The target is a bacterial UBC core domain-containing protein.

Target sequence: MTPEVEIAIAELKQVFAEHKIDVDPEDQGGAYVVVHDLGIGERYTPSQTWVGFTINFQYPRSDVYPHFIDPDIHRFDGAGFGQGISGPINWHNRNAIQISRRSNHWNPTHDTAAIKLLKVLEWIRKQ

Starting nanobody, numbered sequentially along the chain: EVQLVESGGGLVQAGGSLRLSCVASGITVSNKVLAWYRQPPGNERDWVATILPTSSGYADSVKGRFTVSRDNAKNTLYLQMNSLEPEDTATYYCWDYGKNIWGQGTLVTVSS

Predicted structure:
């Protein structure tokens, strides 16, 4: 992993200290990351999911997206998912639903993988 | 014993400003990962802002209007809230990620 990706992983472990985090190094210097048991709110059943994503070796110059969640997640009210959620798909040997939340103005000096995950979780909870 | 105590809430008209404080004891705020969350009436708790040792992040609904900061000398986390809107009405909580500890909350009411 690049030094910048290592910093991102350390931040994720601080922000999500109560959660199991799986990290697999990617050959170019990035990482595959899974954060377990993240709450997505009461609009969903189950209301918790793992969240997976790839941190590119060019990070922090590159955005962190898309994100992936447990394909067994359904809306509580039985409604379908809105735009920006698609699948099922395979990501890093996992069956998943893809969440496509590209940052409009990714700022390498302020935006981090941990902050991005918080933004994605907040977005999911409001769908 | 770790405690977080929020204050500075109140009634304010739309377009106004407030500064919330979260005084910590049992921990130091310097170099900690801390956050503000809010709970609108009858709704779930929403993320507002997170402060890291070298950066900060904001929910889209508050970006550009709210600023999180810390004063290490006073062992206090702040939330400066500008251009307040009625949808900002909520009980505001500070949060310590490492200790999994909430404060008691401070109520902010924004009137139209």
């Amino acid at each position: 992993m690049t030094p910048e990706v290592e910093i991102a992983i350390a931040e994720l472990k601080q922000v999500f200290a109560e959660h199991k985090i799986d990290v697999d190094p990617e050959d170019q210097g990035g990482a595959y990351v899974v954060v377990h048991d993240l709450g997505i709110g009461e609009r969903y059943t189950p209301s918790q999911t793992w969240v997976g994503f790839t941190i590119n070796f060019q990070y922090p110059r590159s955005d962190v997206y898309p994100h992936f969640i447990d394909p067994d997640i359904h809306r509580f009210d039985g409604a379908g998912f809105g735009q920006g959620i698609s699948g099922p798909i395979n990501w890093h040997n996992r069956n998943a639903i893809q969440i496509s939340r590209r940052s409009n103005h990714w700022n390498p000096t302020h935006d981090t993988a941990a902050i991005k995950l918080l933004k994605v979780l907040e977005w999911i909870r409001k769908q | 014993e770790v405690q977080l105590v929020e204050s500075g809430g109140g009634l304010v008209q739309a377009g106004g400003s407030l500064r919330l404080s979260c005084v910590a004891s049992g921990i130091t705020v310097s170099n900690k990962v801390l956050a503000w969350y809010r709970q609108p009436p009858g709704n779930e708790r929403d993320w507002v802002a997170t402060i890291l040792p070298t950066s900060s992040g904001y929910a889209d609904s508050v970006k550009g209007r709210f600023t999180v900061s810390r004063d290490n000398a006073k062992n206090t986390l702040y939330l400066q809230m500008n251009s307040l809107e009625p949808e900002d009405t909520a009980t505001y909580y500070c949060w310590d990620y490492g200790k999994n500890i909430w404060g008691q909350g401070t109520l902010v009411t924004v009137s139209s």

Nothing here was measured experimentally; all structures and binding effects are computational predictions.

Asn100Gln, in the binder's CDR3, raises predicted affinity. Both side chains rest against target Glu18. The longer glutamine may reach it more comfortably, though no new contact explains the gain. This mutant becomes the reference.

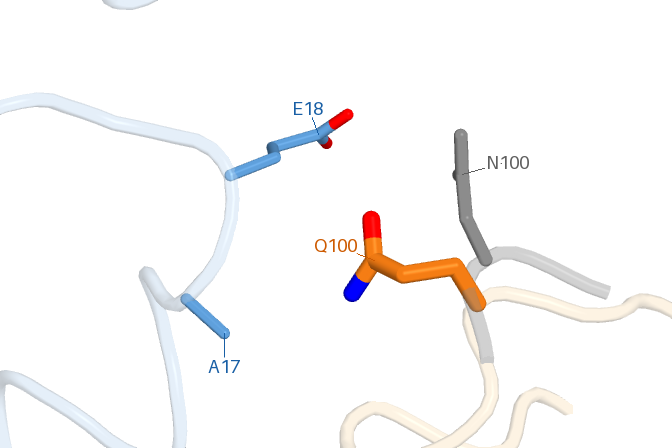
Asn100Gln beside target Ala17 and Glu18, with the old side chain gray, the new one orange and target residues blue. Only one of the repeated predictions is pictured each time, with dashes for its possible hydrogen bonds; only those that persist from model to model count as bonds in the text.

Ala59Asn + Tyr97Trp is a far poorer predicted binder than the reference. Ala59 in CDR2 normally meets target Glu122, and Tyr97 in CDR3 meets target Val15, but the mutant cannot be placed reliably on the target. Either larger side chain could crowd the helix it faces; their effects cannot be separated here.

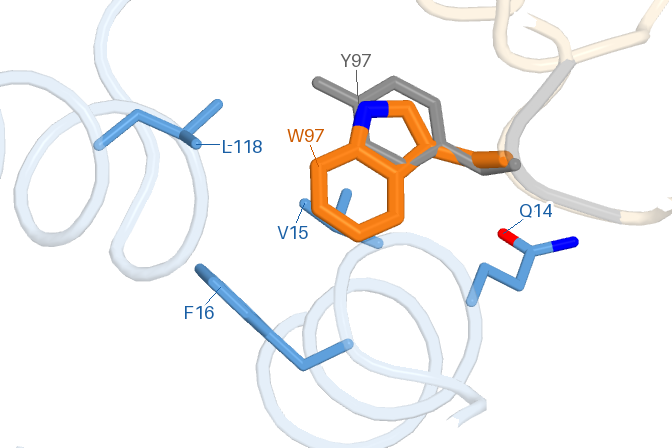
Tyr97Trp laid onto the reference pose, near target Gln14, Val15, Phe16 and Leu118.

With Leu52Tyr, in CDR2, predicted affinity falls sharply. Leucine makes a hydrophobic contact with target Ile115, whereas the tyrosine mutant has no dependable binding mode. The ring may be too bulky for this space.

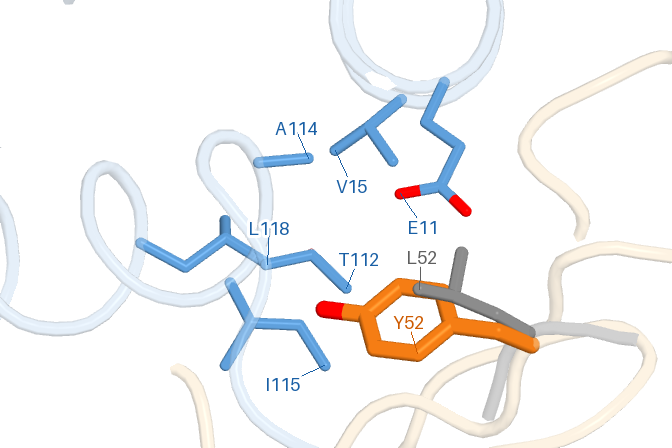
Leu52Tyr overlaid on the reference pose, among target Glu11, Val15, Ile115 and Leu118.

Leu52Gly is predicted to weaken binding. Glycine loses the contact with target Ile115, which binder Thr50 picks up. Binder Ser55 leaves target His110 to hydrogen-bond with target Glu11, and binder Ser56 forms a backbone hydrogen bond with His110. These gains apparently cannot replace leucine, so a medium-sized hydrophobic side chain seems to fit best.

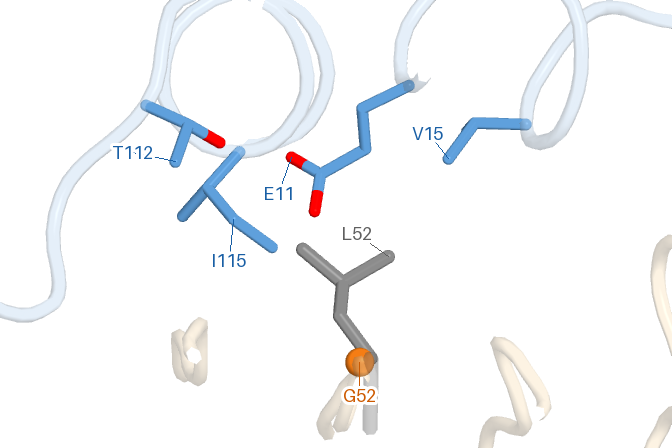
Leu52Gly with target Glu11, Val15, Thr112 and Ile115.

For Ser55Phe, also in CDR2, predicted affinity is much lower. Serine lies against His110 in a target loop, and with phenylalanine no convincing complex emerges. A large aromatic group probably fits poorly at this polar spot.

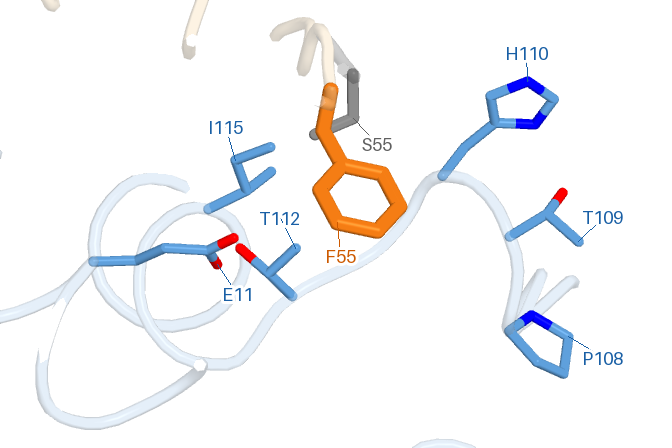
Ser55Phe near target Glu11, Thr109, His110 and Thr112.

Gln100Arg leaves predicted affinity essentially unchanged. Arginine keeps the contact with target Glu18 and adds a salt bridge to it, while binder Thr50 gains contact with target Ile115. The cost of stripping water from the charges may cancel their attraction. The reference keeps Gln100.

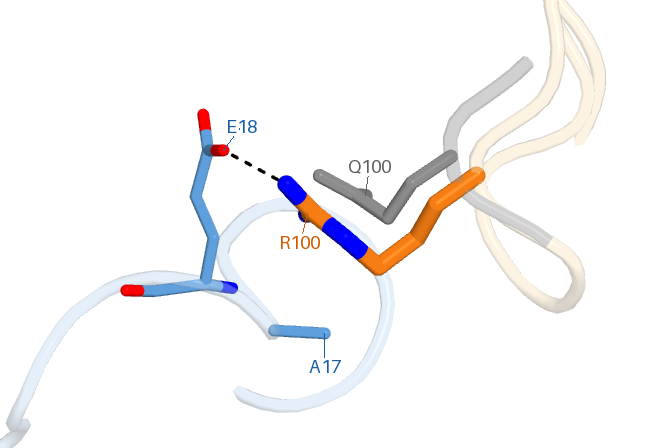
Gln100Arg beside target Ala17 and Glu18.

Tyr97Ile is predicted to diminish binding greatly. Isoleucine still touches target Val15, and binder Val33 and Leu52 gain contacts with target Val15 and Glu11, respectively. However, the salt bridge from binder framework Asp46 to target Lys126 disappears. Swapping a flat ring for a branched side chain may shift how the whole nanobody sits.

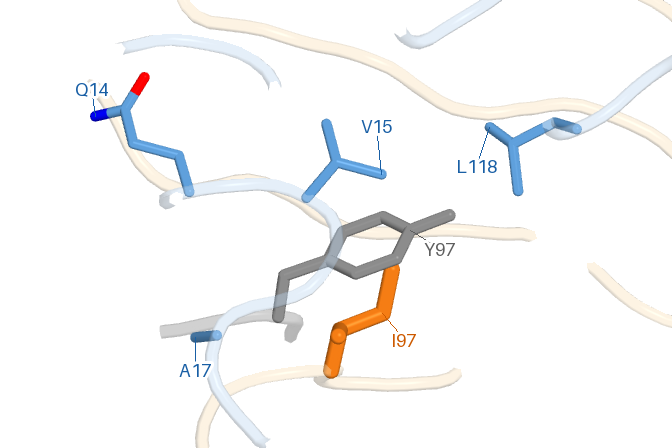
Tyr97Ile with target Gln14, Val15, Ala17 and Leu118.

Gly57Asn, in CDR2, gives a much poorer predicted binder. Glycine only grazes target Ile115, yet the mutant's placement becomes uncertain. There may be no room for a side chain, or the backbone may need glycine's flexibility.

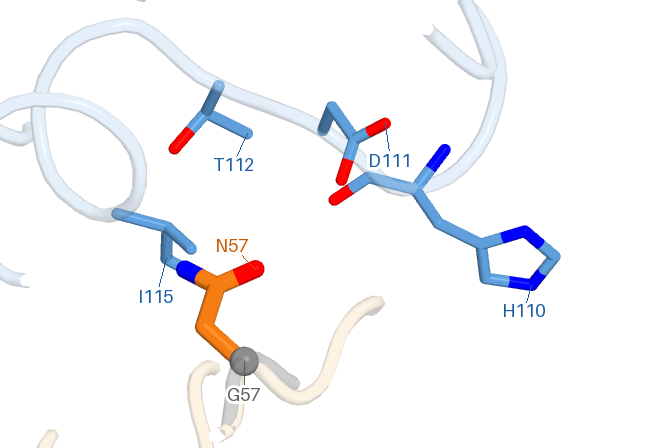
Gly57Asn laid onto the reference pose, near target His110, Asp111, Thr112 and Ile115.

With Gly57Ala + Tyr58Asn, predicted affinity falls steeply. In the reference these CDR2 neighbours lightly brush target Ile115 and Lys119, respectively; the mutant yields no trustworthy complex. This fits a need for glycine at 57, but losing the tyrosine could also be responsible.

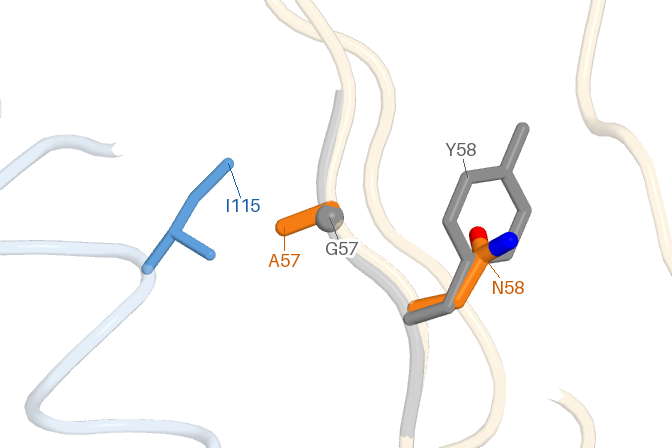
Gly57Ala + Tyr58Asn superimposed on the reference pose, beside target Ile115.

Ala59His is predicted to weaken binding severely. Alanine's methyl group sits against target Glu122, whereas histidine finds no lasting partner. Binder Leu52 gains contact with target Glu11, but binder Asp46 now lies near the similarly charged Glu122. Position 59 seems to need a small residue, which also fits the earlier mutant carrying Asn59.

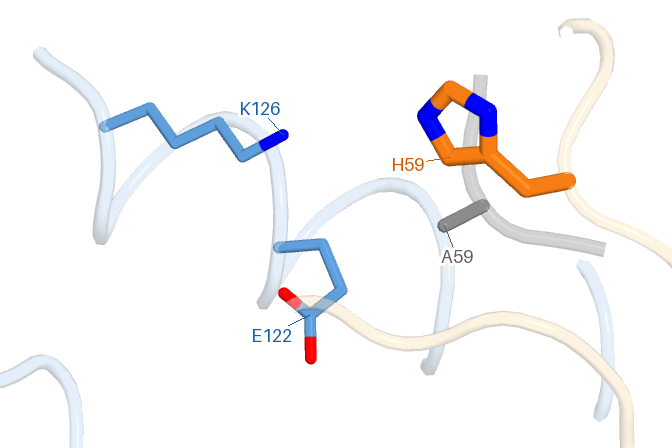
Ala59His with target Glu122 and Lys126.

Thr54Arg, in CDR2, is predicted to strengthen binding. Threonine has no consistent target contact, while arginine just reaches target Thr109 and His110. Such faint contacts hardly explain the gain, though longer-range attraction to acidic target residues might contribute. Arg54 joins Gln100 in the reference.

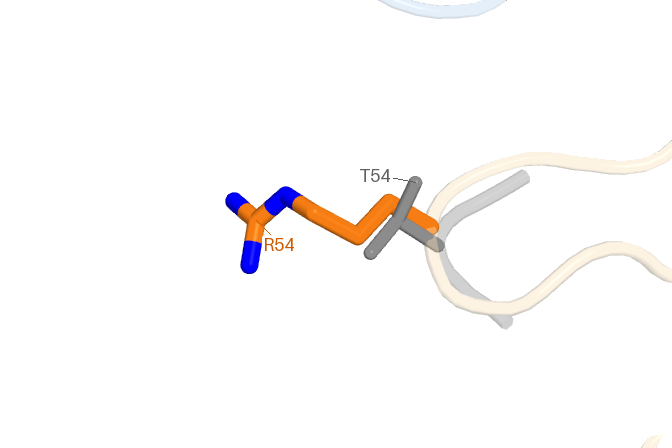
Thr54Arg, with no target residue close enough to be drawn.

For Thr50Ser + Ser56Asn, both in CDR2, predicted affinity is far lower. Thr50 rests on target Leu118, whereas serine only skims it and target Ile115. At 56, asparagine retains a light touch on Ile115 but loses the one on target His110. Binder Leu52 gains contact with target Glu11. Removing threonine's methyl group from a hydrophobic patch is a plausible cost, but neither substitution is tested alone.

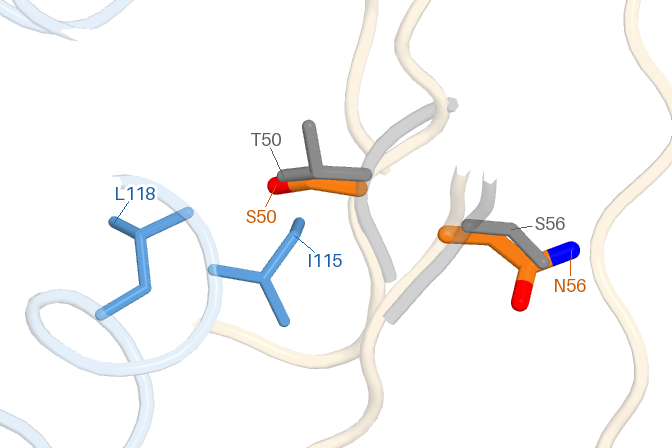
Thr50Ser + Ser56Asn with target Ile115 and Leu118.

Ser55Gly makes little difference to predicted affinity. Serine's contact with target His110 gives way to glancing ones with target Thr109 and His110, and binder Leu52 reaches target Glu11. The serine side chain appears dispensable, although the reference retains it.

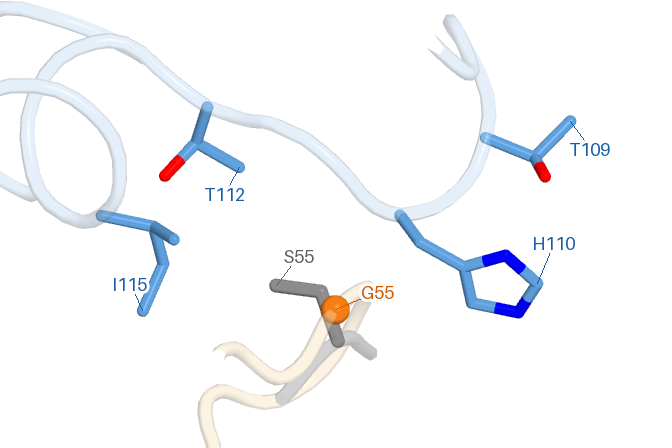
Ser55Gly near target Thr109, His110, Thr112 and Ile115.

Tyr97Gln + Gln100Arg is a poorer predicted binder. Gln97 stays against target Val15 and hydrogen-bonds to its backbone and to target Glu18. Arg100 touches Glu18, this time without a salt bridge, and binder Val33 gains contact with Val15. Since Gln100Arg alone is neutral in the earlier reference, the loss probably comes from position 97, where hydrogen bonds seem not to make up for the ring.

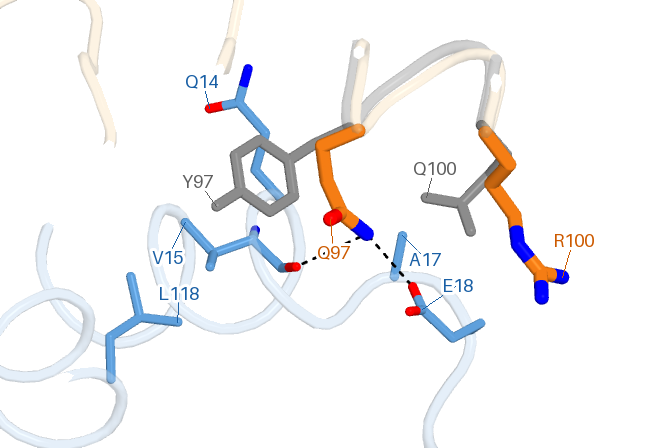
Tyr97Gln + Gln100Arg with target Gln14, Val15, Ala17 and Glu18.

With Ser55Arg, predicted affinity falls. Arginine keeps the contact with target His110, adds target Thr112 and forms a salt bridge with target Glu11, which binder Leu52 also now touches. These extra contacts do not explain the loss. Together with the phenylalanine and glycine mutants, the result suggests that bulk at 55 is costly.

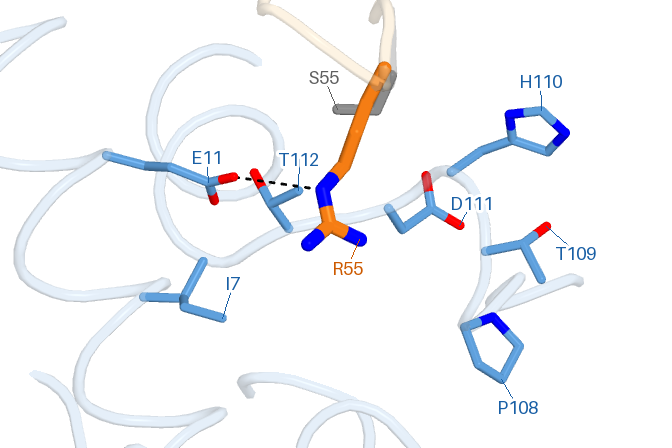
Ser55Arg among target Glu11, Thr109, His110 and Thr112.

Tyr97Met is predicted to diminish binding sharply. Methionine meets target Val15 just as tyrosine does, so the contacts leave the drop unexplained. Every mutant replacing Tyr97 fares worse, suggesting that tyrosine's particular shape matters more than hydrophobicity alone.

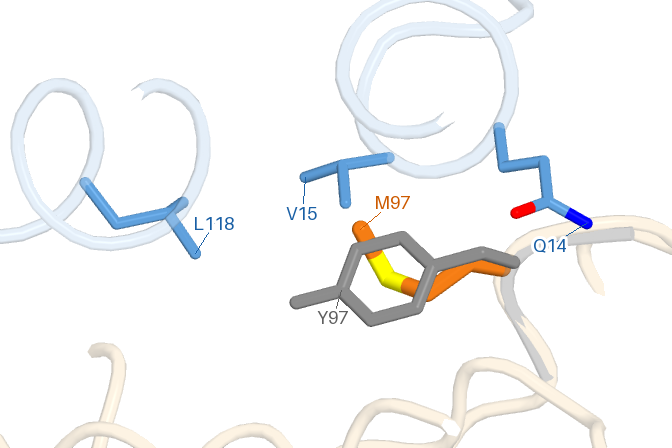
Tyr97Met with target Gln14, Val15 and Leu118.

Val33His + Ser55Gly is predicted to boost binding. His33, in CDR1, lies against target Gln14 as valine does, while Gly55 loosens the contact with target His110. Binder Leu52 adds contacts with target Glu11 and Val15, and binder Ser56 forms a backbone-to-backbone hydrogen bond with His110. Ser55Gly alone is neutral, so histidine probably supplies the gain, either itself or in concert with glycine. Both substitutions are kept.

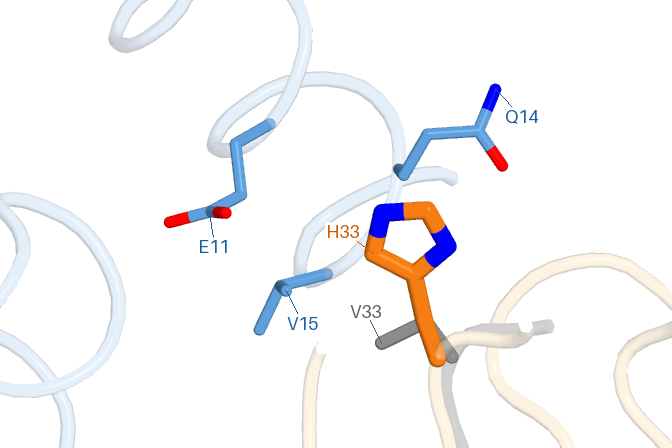
Val33His beside target Glu11, Gln14 and Val15.

The best design carries Val33His + Thr54Arg + Ser55Gly + Asn100Gln. Its predicted affinity is far higher than the starting nanobody's, and its interface is modelled with confidence.

Final sequence: EVQLVESGGGLVQAGGSLRLSCVASGITVSNKHLAWYRQPPGNERDWVATILPRGSGYADSVKGRFTVSRDNAKNTLYLQMNSLEPEDTATYYCWDYGKQIWGQGTLVTVSS

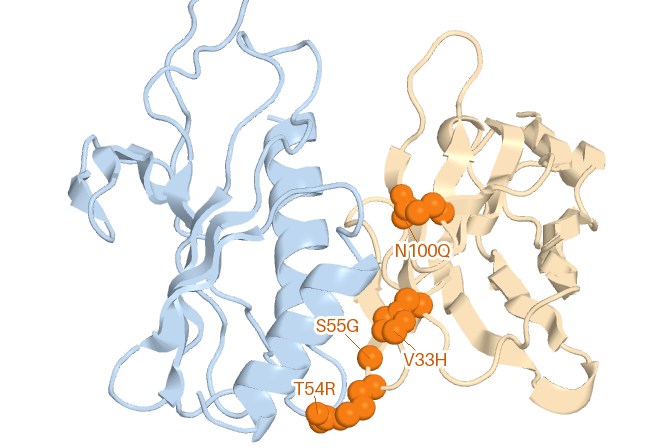
The final complex, with the target pale blue, the binder pale orange and side chains that differ from the start as orange spheres.

The predictions favor a binder that covers the target's helical Val15, Ile115 and Leu118 with closely fitted side chains: tyrosine at 97, leucine at 52 and probably threonine at 50. In the binder framework, Trp47 lies across target Leu118, Lys119 and Glu122, and Asp46 pairs with target Lys126, though neither is tested by substitution.

Around this core, they favor histidine at 33 against target Gln14, glutamine or arginine at 100 against target Glu18, and arginine at 54 near the target's His110 loop. Elsewhere in CDR2, small residues are preferred: glycine or serine at 55, glycine at 57 and alanine at 59. The changes to avoid are enlarging those small residues, replacing Tyr97 and making position 52 much larger or smaller. An added salt bridge or hydrogen bond is not by itself a sign of higher predicted affinity.